# Editing a minibinder against CoA pyrophosphatase

The target is CoA pyrophosphatase from an Ignavibacteria bacterium.

Target sequence: MQDNKNKIEIIKFISERLKSHLPGREAQIKMAPSIDGQLIRGFDAPKNARASSVLLLLFPNHDDSDLSILFTLRSNNLNSHSGQISFPGGRKEKHETLIETALRETREEIGIETSGIQILGKLSTLYVPPSNAIIHPFVAYLDYLPETKPNQNEVVEVFPVSLNYFFENQYEKEVWGYNGYNMVVPLWKVHKTTPLWGATAMILMEFLTLLKE

Starting binder: MSRMTPEEYLRVLESFYIDMAAAYLRRNAGRMSDEEIEELLRDFREFLEELEEKVRSGELKPGR

Predicted complex (target, then binder):
């Protein structure tokens, strides 16, 4: 009883925050990598950018005291190459909405039933130049622990991270060598082999900032 | 203390995004048509050209 009331209140809070004020680019760039103090992500999308969607899916974990976020570790179809941590998502297809894109990609990549997913709202867009993609992130809720069947052609692993982890643990900054320069990379160490960084971390930072304001 | 010149900043940005685009194509080209790949490369070239113009004009410059 009390746990159900708390979850309903948390979801209502998130929904209301998503409708009013978004932290936006200012929050996103806190997780942007930099070289010699200069940002190397966070650029504006051109007019011909292709629409894509991702799904930030919240759900109760086994202990039911907290919400978790579902992440993927992307496969690269190459031997010995590491993947990238991302939300489920992909490019919009003709004749579907951006929400339908996020739900379809979630079904295809991680094999969950999506009919029970409640869309709570949308975060700010983010441009990804290598794919010429403008990403539309949607925040969503499922009121039970989903059973996943990862599509091994798309993802290596699907894993949850507690939302409280992100409030109890600050992101870190690492220095990676890049072409004779030191790249400062803001990241979370949520996986044993692969850090959460880049576009996914930028989207997540806006969400976390939204919940703290 | 060393600060990046605008030219150094542009070269690093171009190198970073070229590397990221190559990684994207390596991961995805098997599921793309030749036409889709050509379109992506054209779009990416336009991105690099716009980036260069913004840096040279001072619209986009090294931070603080």
């Amino acid at each position: 009883m009390q746990d159900n009331k708390n979850k309903i209140e948390i979801i209502k809070f998130i929904s209301e925050r998503l409708k009013s004020h978004l932290p936006g680019r200012e929050a996103q760039i806190k997780m942007a990598p930099s070289i010699d103090g200069q940002l190397i992500r966070g650029f504006d999308a051109p007019k011909n950018a292709r629409a894509s969607s991702v799904l930030l899916l919240l759900f109760p974990n086994h202990d039911d005291s907290d919400l978790s976020i579902l992440f993927t570790l992307r496969s690269n179809n190459l031997n010995s190459h590491s993947g990238q941590i991302s939300f489920p998502g992909g490019r919009k297809e003709k004749h579907e909405t951006l929400i339908e894109t996020a739900l379809r990609e979630t079904r295809e990549e991680i094999g969950i039933e999506t009919s029970g997913i409640q869309i709570l709202g949308k975060l700010s867009t983010l441009y990804v130049p290598p794919s010429n993609a403008i990403i539309h992130p949607f925040v969503a809720y499922l009121d039970y622990l989903p059973e996943t069947k990862p599509n091994q052609n798309e993802v290596v692993e699907v894993f949850p991270v507690s939302l409280n982890y992100f409030f109890e643990n600050q992101y870190e900054k690492e220095v990676w060598g890049y072409n004779g320069y030191n790249m400062v990379v803001p990241l979370w160490k949520v996986h044993k082999t692969t850090p959460l960084w880049g576009a996914t971390a930028m989207i997540l930072m806006e969400f976390l900032t939204l919940l703290k304001e | 203390m060393s600060r990046m010149t605008p030219e150094e900043y542009l070269r690093v940005l171009e190198s970073f995004y070229i590397d990221m685009a190559a990684a994207y194509l390596r991961r995805n080209a098997g599921r793309m048509s030749d036409e889709e790949i050509e379109e992506l490369l054209r779009d990416f070239r336009e991105f690099l050209e716009e980036l260069e113009e913004k840096v040279r004009s001072g619209e986009l410059k090294p931070g603080r």

Every structure here was computed, and every binding outcome is a prediction drawn from those structures, not a measurement.

## Mutant 1

The binder changed from S to D at position 15 and E to R at position 50. Predicted binding was stronger, making this the running best. On the first helix, D15 kept a backbone hydrogen bond to target Y178 but lost serine's side-chain bonds to Y178 and N179. On the second, the binder's new R50 rested against target P46, where glutamate had found no steady partner. That contact may have helped, though neither edit was tested alone.

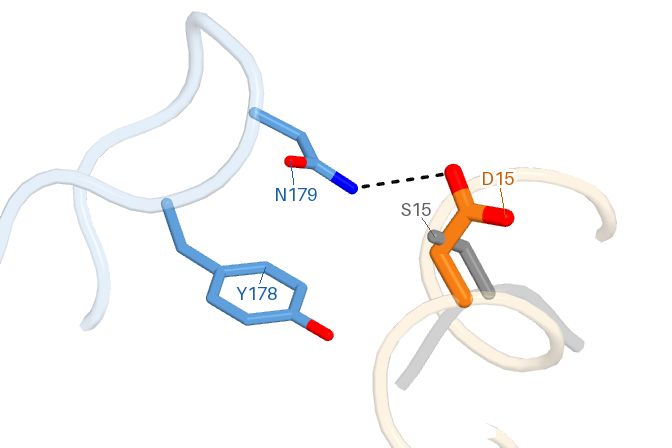
S to D at position 15 near target Y178 and N179, with the old side chain gray, the new one orange and target residues blue. Only one of the repeated predictions is pictured each time, with dashes for its possible hydrogen bonds; the text goes by what most predictions agree on, which may be fewer bonds.

## Mutant 2

Next came D to R at position 19 and A to F at position 21. The pair was predicted to be tolerated, with binding about the same, and was not kept. R19 still lay against target Y178 but lacked aspartate's hydrogen bond, while F21 touched target P130 as alanine had. A new hydrogen bond from binder R27 to target Q84 may have offset the loss.

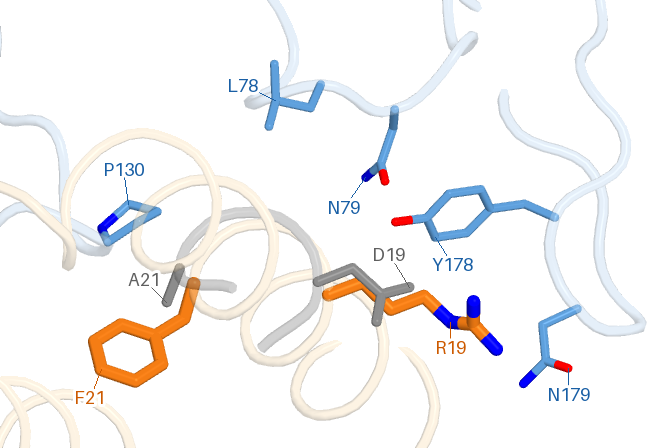
D to R at position 19 and A to F at position 21, with target P130 and Y178.

## Mutant 3

This mutant combined R to F at position 27, N to D at position 28 and L to I at position 51. It was a far poorer predicted binder, with no reliable placement on the target. Of the original residues, only L51 had a firm contact, with target F43, so the contacts do little to explain the drop.

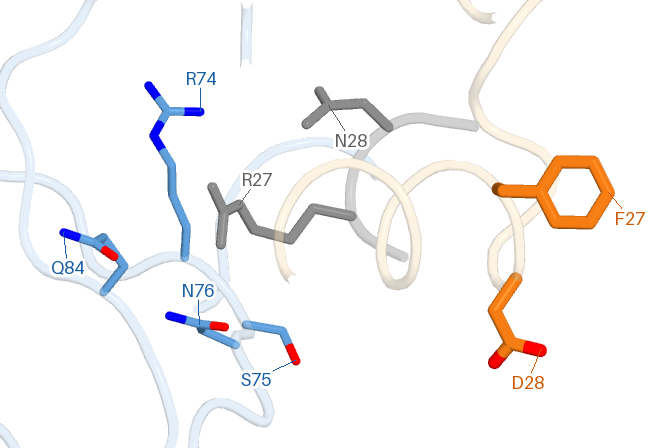
R to F at position 27 and N to D at position 28, overlaid on the earlier pose near target S75 and N76.

## Mutant 4

The second helix took F to L at position 44 and F to G at position 47. Predicted binding was much weaker. The rings had covered target P130, F43 and P129, which their replacements at most grazed, and binder L60 lost target F43 too. Stripping this hydrophobic cover probably hurt, and glycine also tends to destabilize helices.

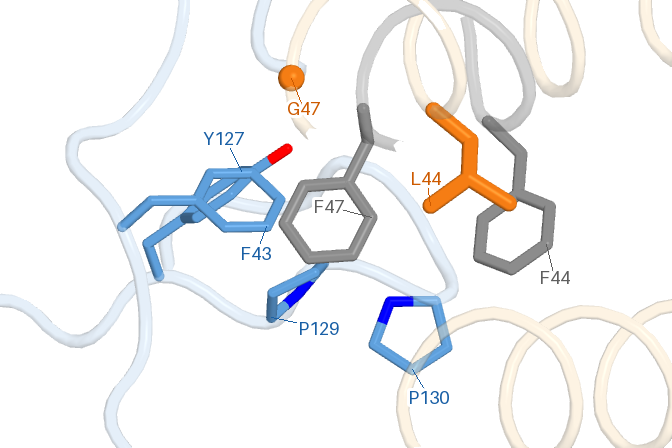
F to L at position 44 and F to G at position 47, with target F43, P129 and P130.

## Mutant 5

Together, V to I at position 12 and F to Q at position 16 were predicted to be very damaging. I12 added target Y178 to its contacts, but Q16 lost phenylalanine's contact with target M183. The binder shifted, bringing its R27 near the like-charged target R74. A polar amide probably suited the greasy patch around target I40 and M183 poorly.

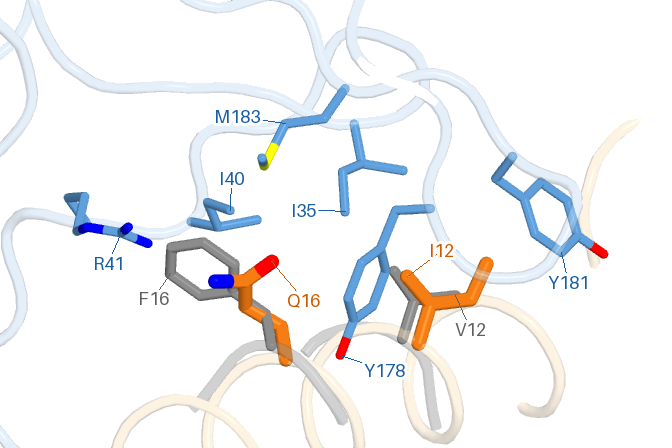
V to I at position 12 and F to Q at position 16, with target I35, I40, Y178 and M183.

## Mutant 6

With Y to A at position 9, M to L at position 20 and L to N at position 40, predicted binding was far weaker. No dependable pose emerged. The original side chains had touched target Q38, P130 and S131, respectively, and Y9 had also hydrogen-bonded to the backbone of target L39. Removing that large ring is one plausible cause.

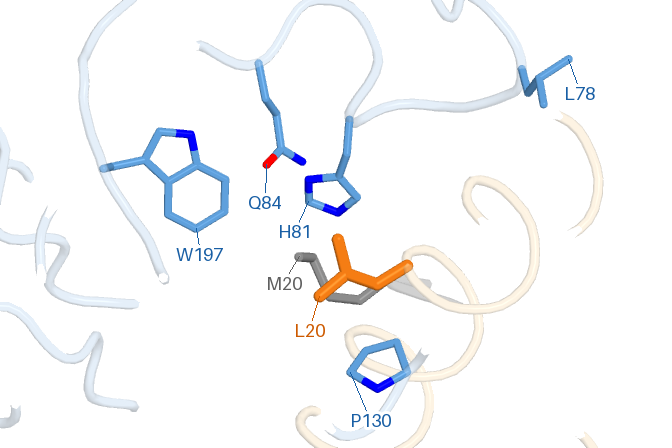
M to L at position 20, with target L78, P130 and W197.

## Mutant 7

The edits were L to Y at position 40, K to N at position 61 and G to S at position 63. The result was a much poorer predicted binder. Y40 gained a hydrogen bond to the backbone of target P130, but binder A21 and F44 lost contact with that proline, perhaps crowded out. In the tail, N61 and S63 only brushed target Q38, and glycine's backbone bond to it vanished.

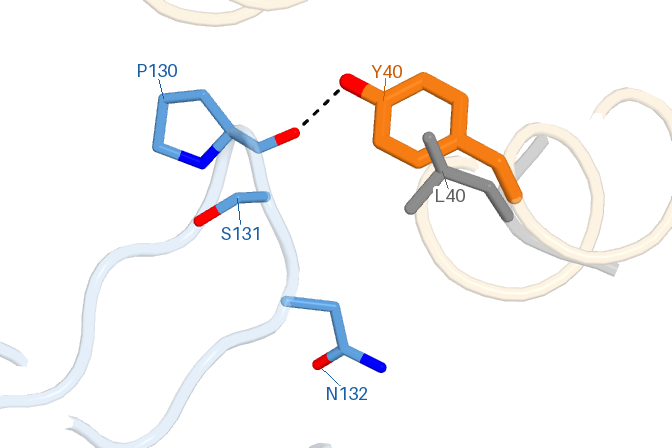
L to Y at position 40, with target P130, S131 and N132.

## Mutant 8

Changing Y to R at position 17 and D to S at position 19 was predicted to be severely damaging. The binder's placement became uncertain. Y17 had bridged target I40, F43, P129 and P130, a nonpolar surface likely ill suited to arginine's charge. D19's hydrogen bond to target Y178 may also have been missed.

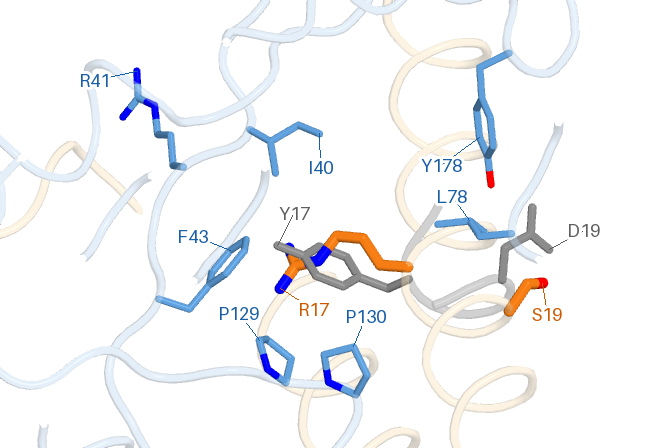
Y to R at position 17 and D to S at position 19, overlaid on the earlier pose near target F43, P130 and Y178.

## Mutant 9

This mutant carried E to L at position 39, R to F at position 50 and L to F at position 51. Predicted binding was much weaker. L39 could not keep glutamate's salt bridge to target R50, and F50 no longer rested on target P46. F51 still met target F43, but binder F47 lost it. The added hydrophobic bulk apparently could not repay those losses.

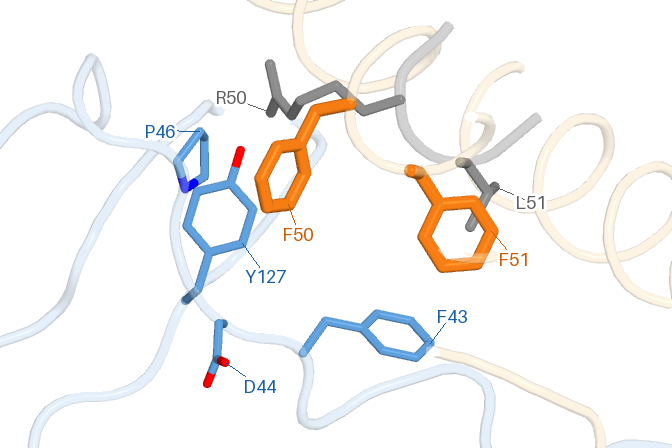
R to F at position 50 and L to F at position 51, with target F43, D44 and P46.

## Mutant 10

D to W at position 19, F to A at position 47 and P to H at position 62 made a far poorer predicted binder. It had no trustworthy pose. The edits removed D19's hydrogen-bonding carboxylate from target Y178, F47's ring from target F43 and P129, and P62 from target Q38. Losing F47 echoed mutant 4, though it was again not isolated.

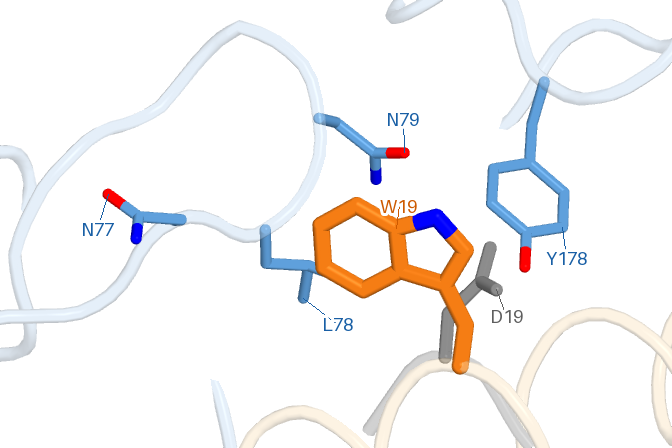
D to W at position 19, overlaid on the earlier pose near target L78 and Y178.

## Mutant 11

Here the edits were M to L at position 4, M to F at position 20 and D to E at position 43. Predicted binding was weaker. L4 traded target Q38 and Y181 for D36, while F20 reached beyond target P130 to L78 and W197. The longer E43 kept its links to target R50 and N132 but lost a hydrogen bond to N48. The losses seemingly outweighed the ring's wider reach.

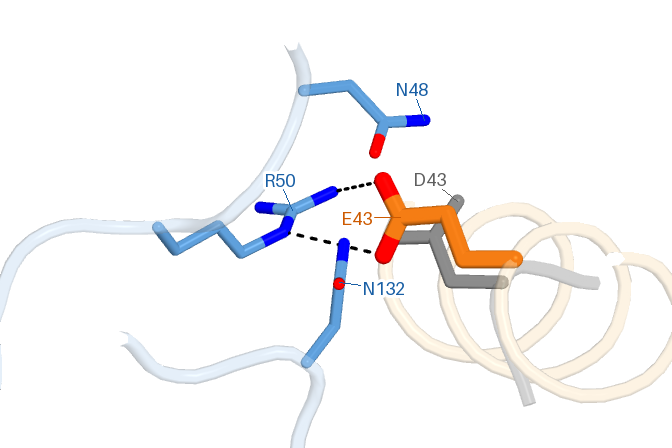
D to E at position 43, with target N48, R50 and N132.

## Mutant 12

Pairing F to G at position 16 with D to E at position 19 was predicted to be highly damaging. G16 retained a backbone hydrogen bond to target Y178 but had no side chain to cover I40, Y178 and M183. E19 only skimmed target Y178, losing aspartate's bond. Both changes probably loosened the first helix's grip.

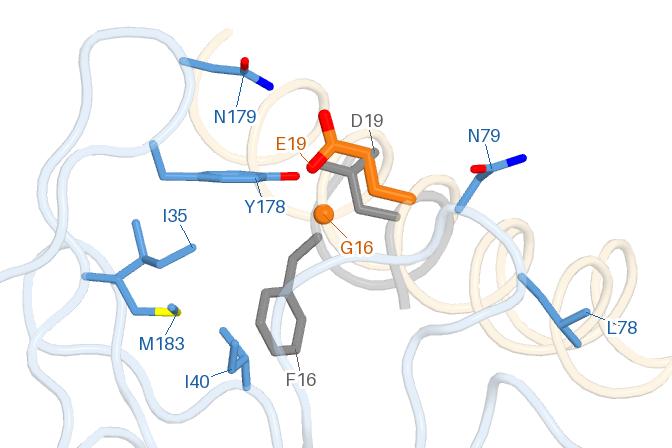
F to G at position 16 and D to E at position 19, with target I40, Y178 and M183.

## Mutant 13

After D to P at position 15, R to Y at position 26 and F to L at position 47, predicted binding was far weaker. The complex could not be modelled with confidence. R26 had hardly touched the target, but proline could have distorted the helix where D15 bonded to target Y178, and leucine may have covered target F43 and P129 less well than a ring.

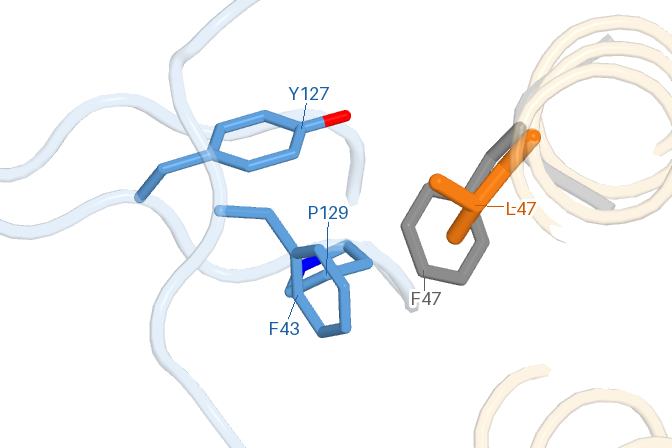
F to L at position 47, overlaid on the earlier pose near target F43, Y127 and P129.

## Mutant 14

The first helix received Y to F at position 9, V to A at position 12 and R to F at position 27. This was a better predicted binder, and all three edits entered the running best. F9 gave up a hydrogen bond to target L39 but gained contact with I35. A12 added a backbone bond to target Y181, and binder F16 reached target W197, suggesting a snugger fit. F27, also present in mutant 3, lightly touched target R74 without arginine's like charge.

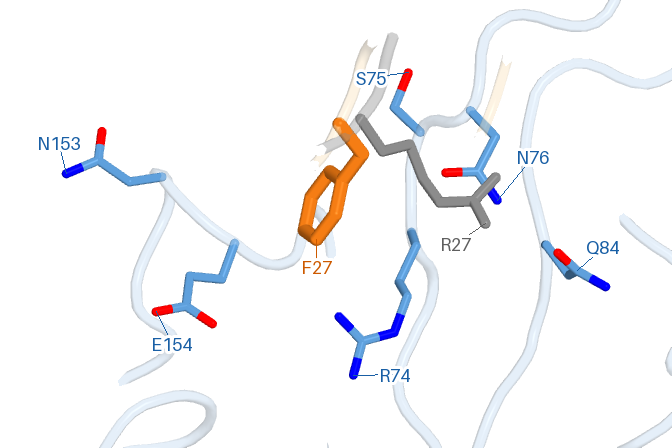
R to F at position 27, with target R74, S75 and N76.

## Mutant 15

R to Q at position 3 and D to A at position 19 left predicted binding much weaker, with no settled pose. R3 had only grazed target D36, so suspicion falls on D19's contact with target Y178. Mutant 2 had managed without that hydrogen bond, but arginine could still lie against the ring, which alanine may be too short to do.

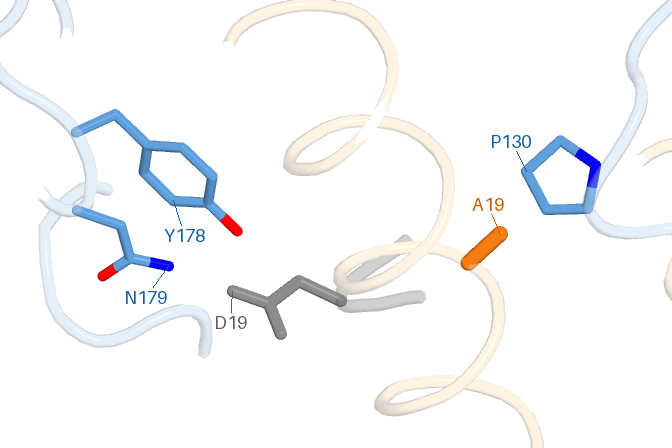
D to A at position 19, overlaid on the earlier pose near target Y178 and N179.

## Mutant 16

M to Q at position 20, L to N at position 40 and L to I at position 51 were together predicted to be advantageous, giving a new running best. Q20 stayed against target P130 and added a hydrogen bond to R41. N40 swapped contact with target S131 for a bond to P130's backbone, and I51 still met target F43. The amides plausibly helped by finding polar partners. N40 and I51 had each appeared in a much poorer predicted binder, so a combination's fate need not reflect every member.

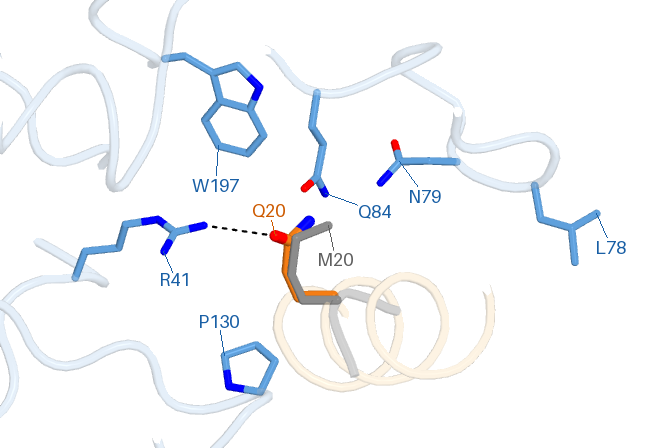
M to Q at position 20, with target R41, P130 and W197.

## Mutant 17

The combination of R to N at position 3, F to W at position 16 and L to M at position 60 was a far poorer predicted binder. Its pose was unresolved. R3 had been peripheral, while L60 had touched target Q38 and F43. Tryptophan may have been too bulky for F16's place among target I40, M183 and W197.

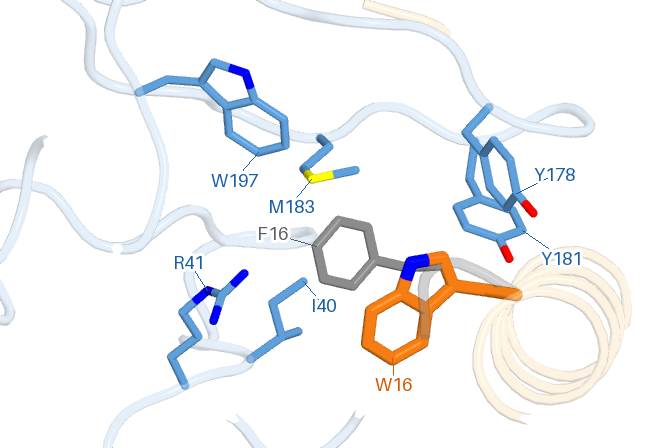
F to W at position 16, with target I40, M183 and W197.

## Mutant 18

F to L at position 16, F to Q at position 47 and L to F at position 60 were predicted to be very damaging. No convincing pose remained. The binder lost one ring from target I40, M183 and W197 and another from F43 and P129, which a new ring in the tail apparently could not make up for.

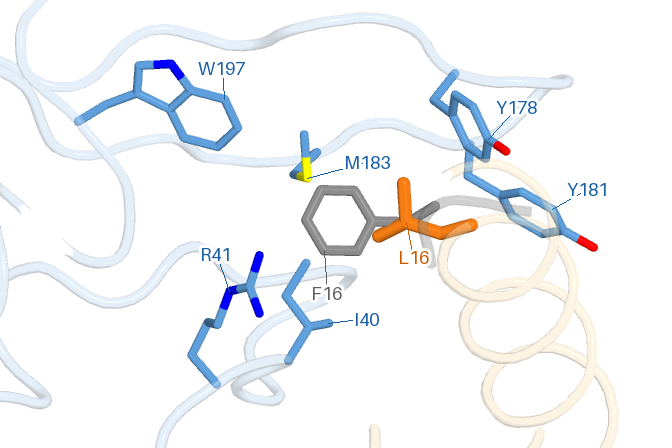
F to L at position 16, with target I40, M183 and W197.

## What this target wants

The overall best was mutant 16, carrying the edits of mutants 1 and 14 too. Its predicted binding was far stronger than the starting binder's, with a confidently modelled interface.

Final binder: MSRMTPEEFLRALEDFYIDQAAAYLRFNAGRMSDEEIEENLRDFREFLERIEEKVRSGELKPGR

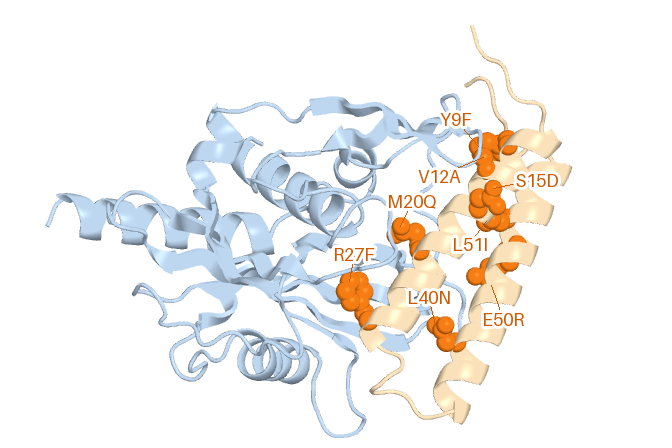
The final complex, with the target pale blue, the binder pale orange and side chains that differ from the start as orange spheres.

The predictions favor an aromatic core on the binder: F16 against target I40, M183 and W197, with Y17 and F47 over target F43 and P129. Every mutant replacing one of these was a much poorer predicted binder, though always alongside other edits. Nearby, they favor F9 and a small A12 against target I35, and nonpolar residues at binder positions 51 and 60 against target F43.

Around that core, they favor polar side chains with partners: binder D19 with target Y178, Q20 with R41, N40 with the P130 backbone, D43 with N48 and N132, and E39 with the target's R50. They argue against shrinking or resizing the core rings, putting charge in their place, and introducing glycine or proline into the helices.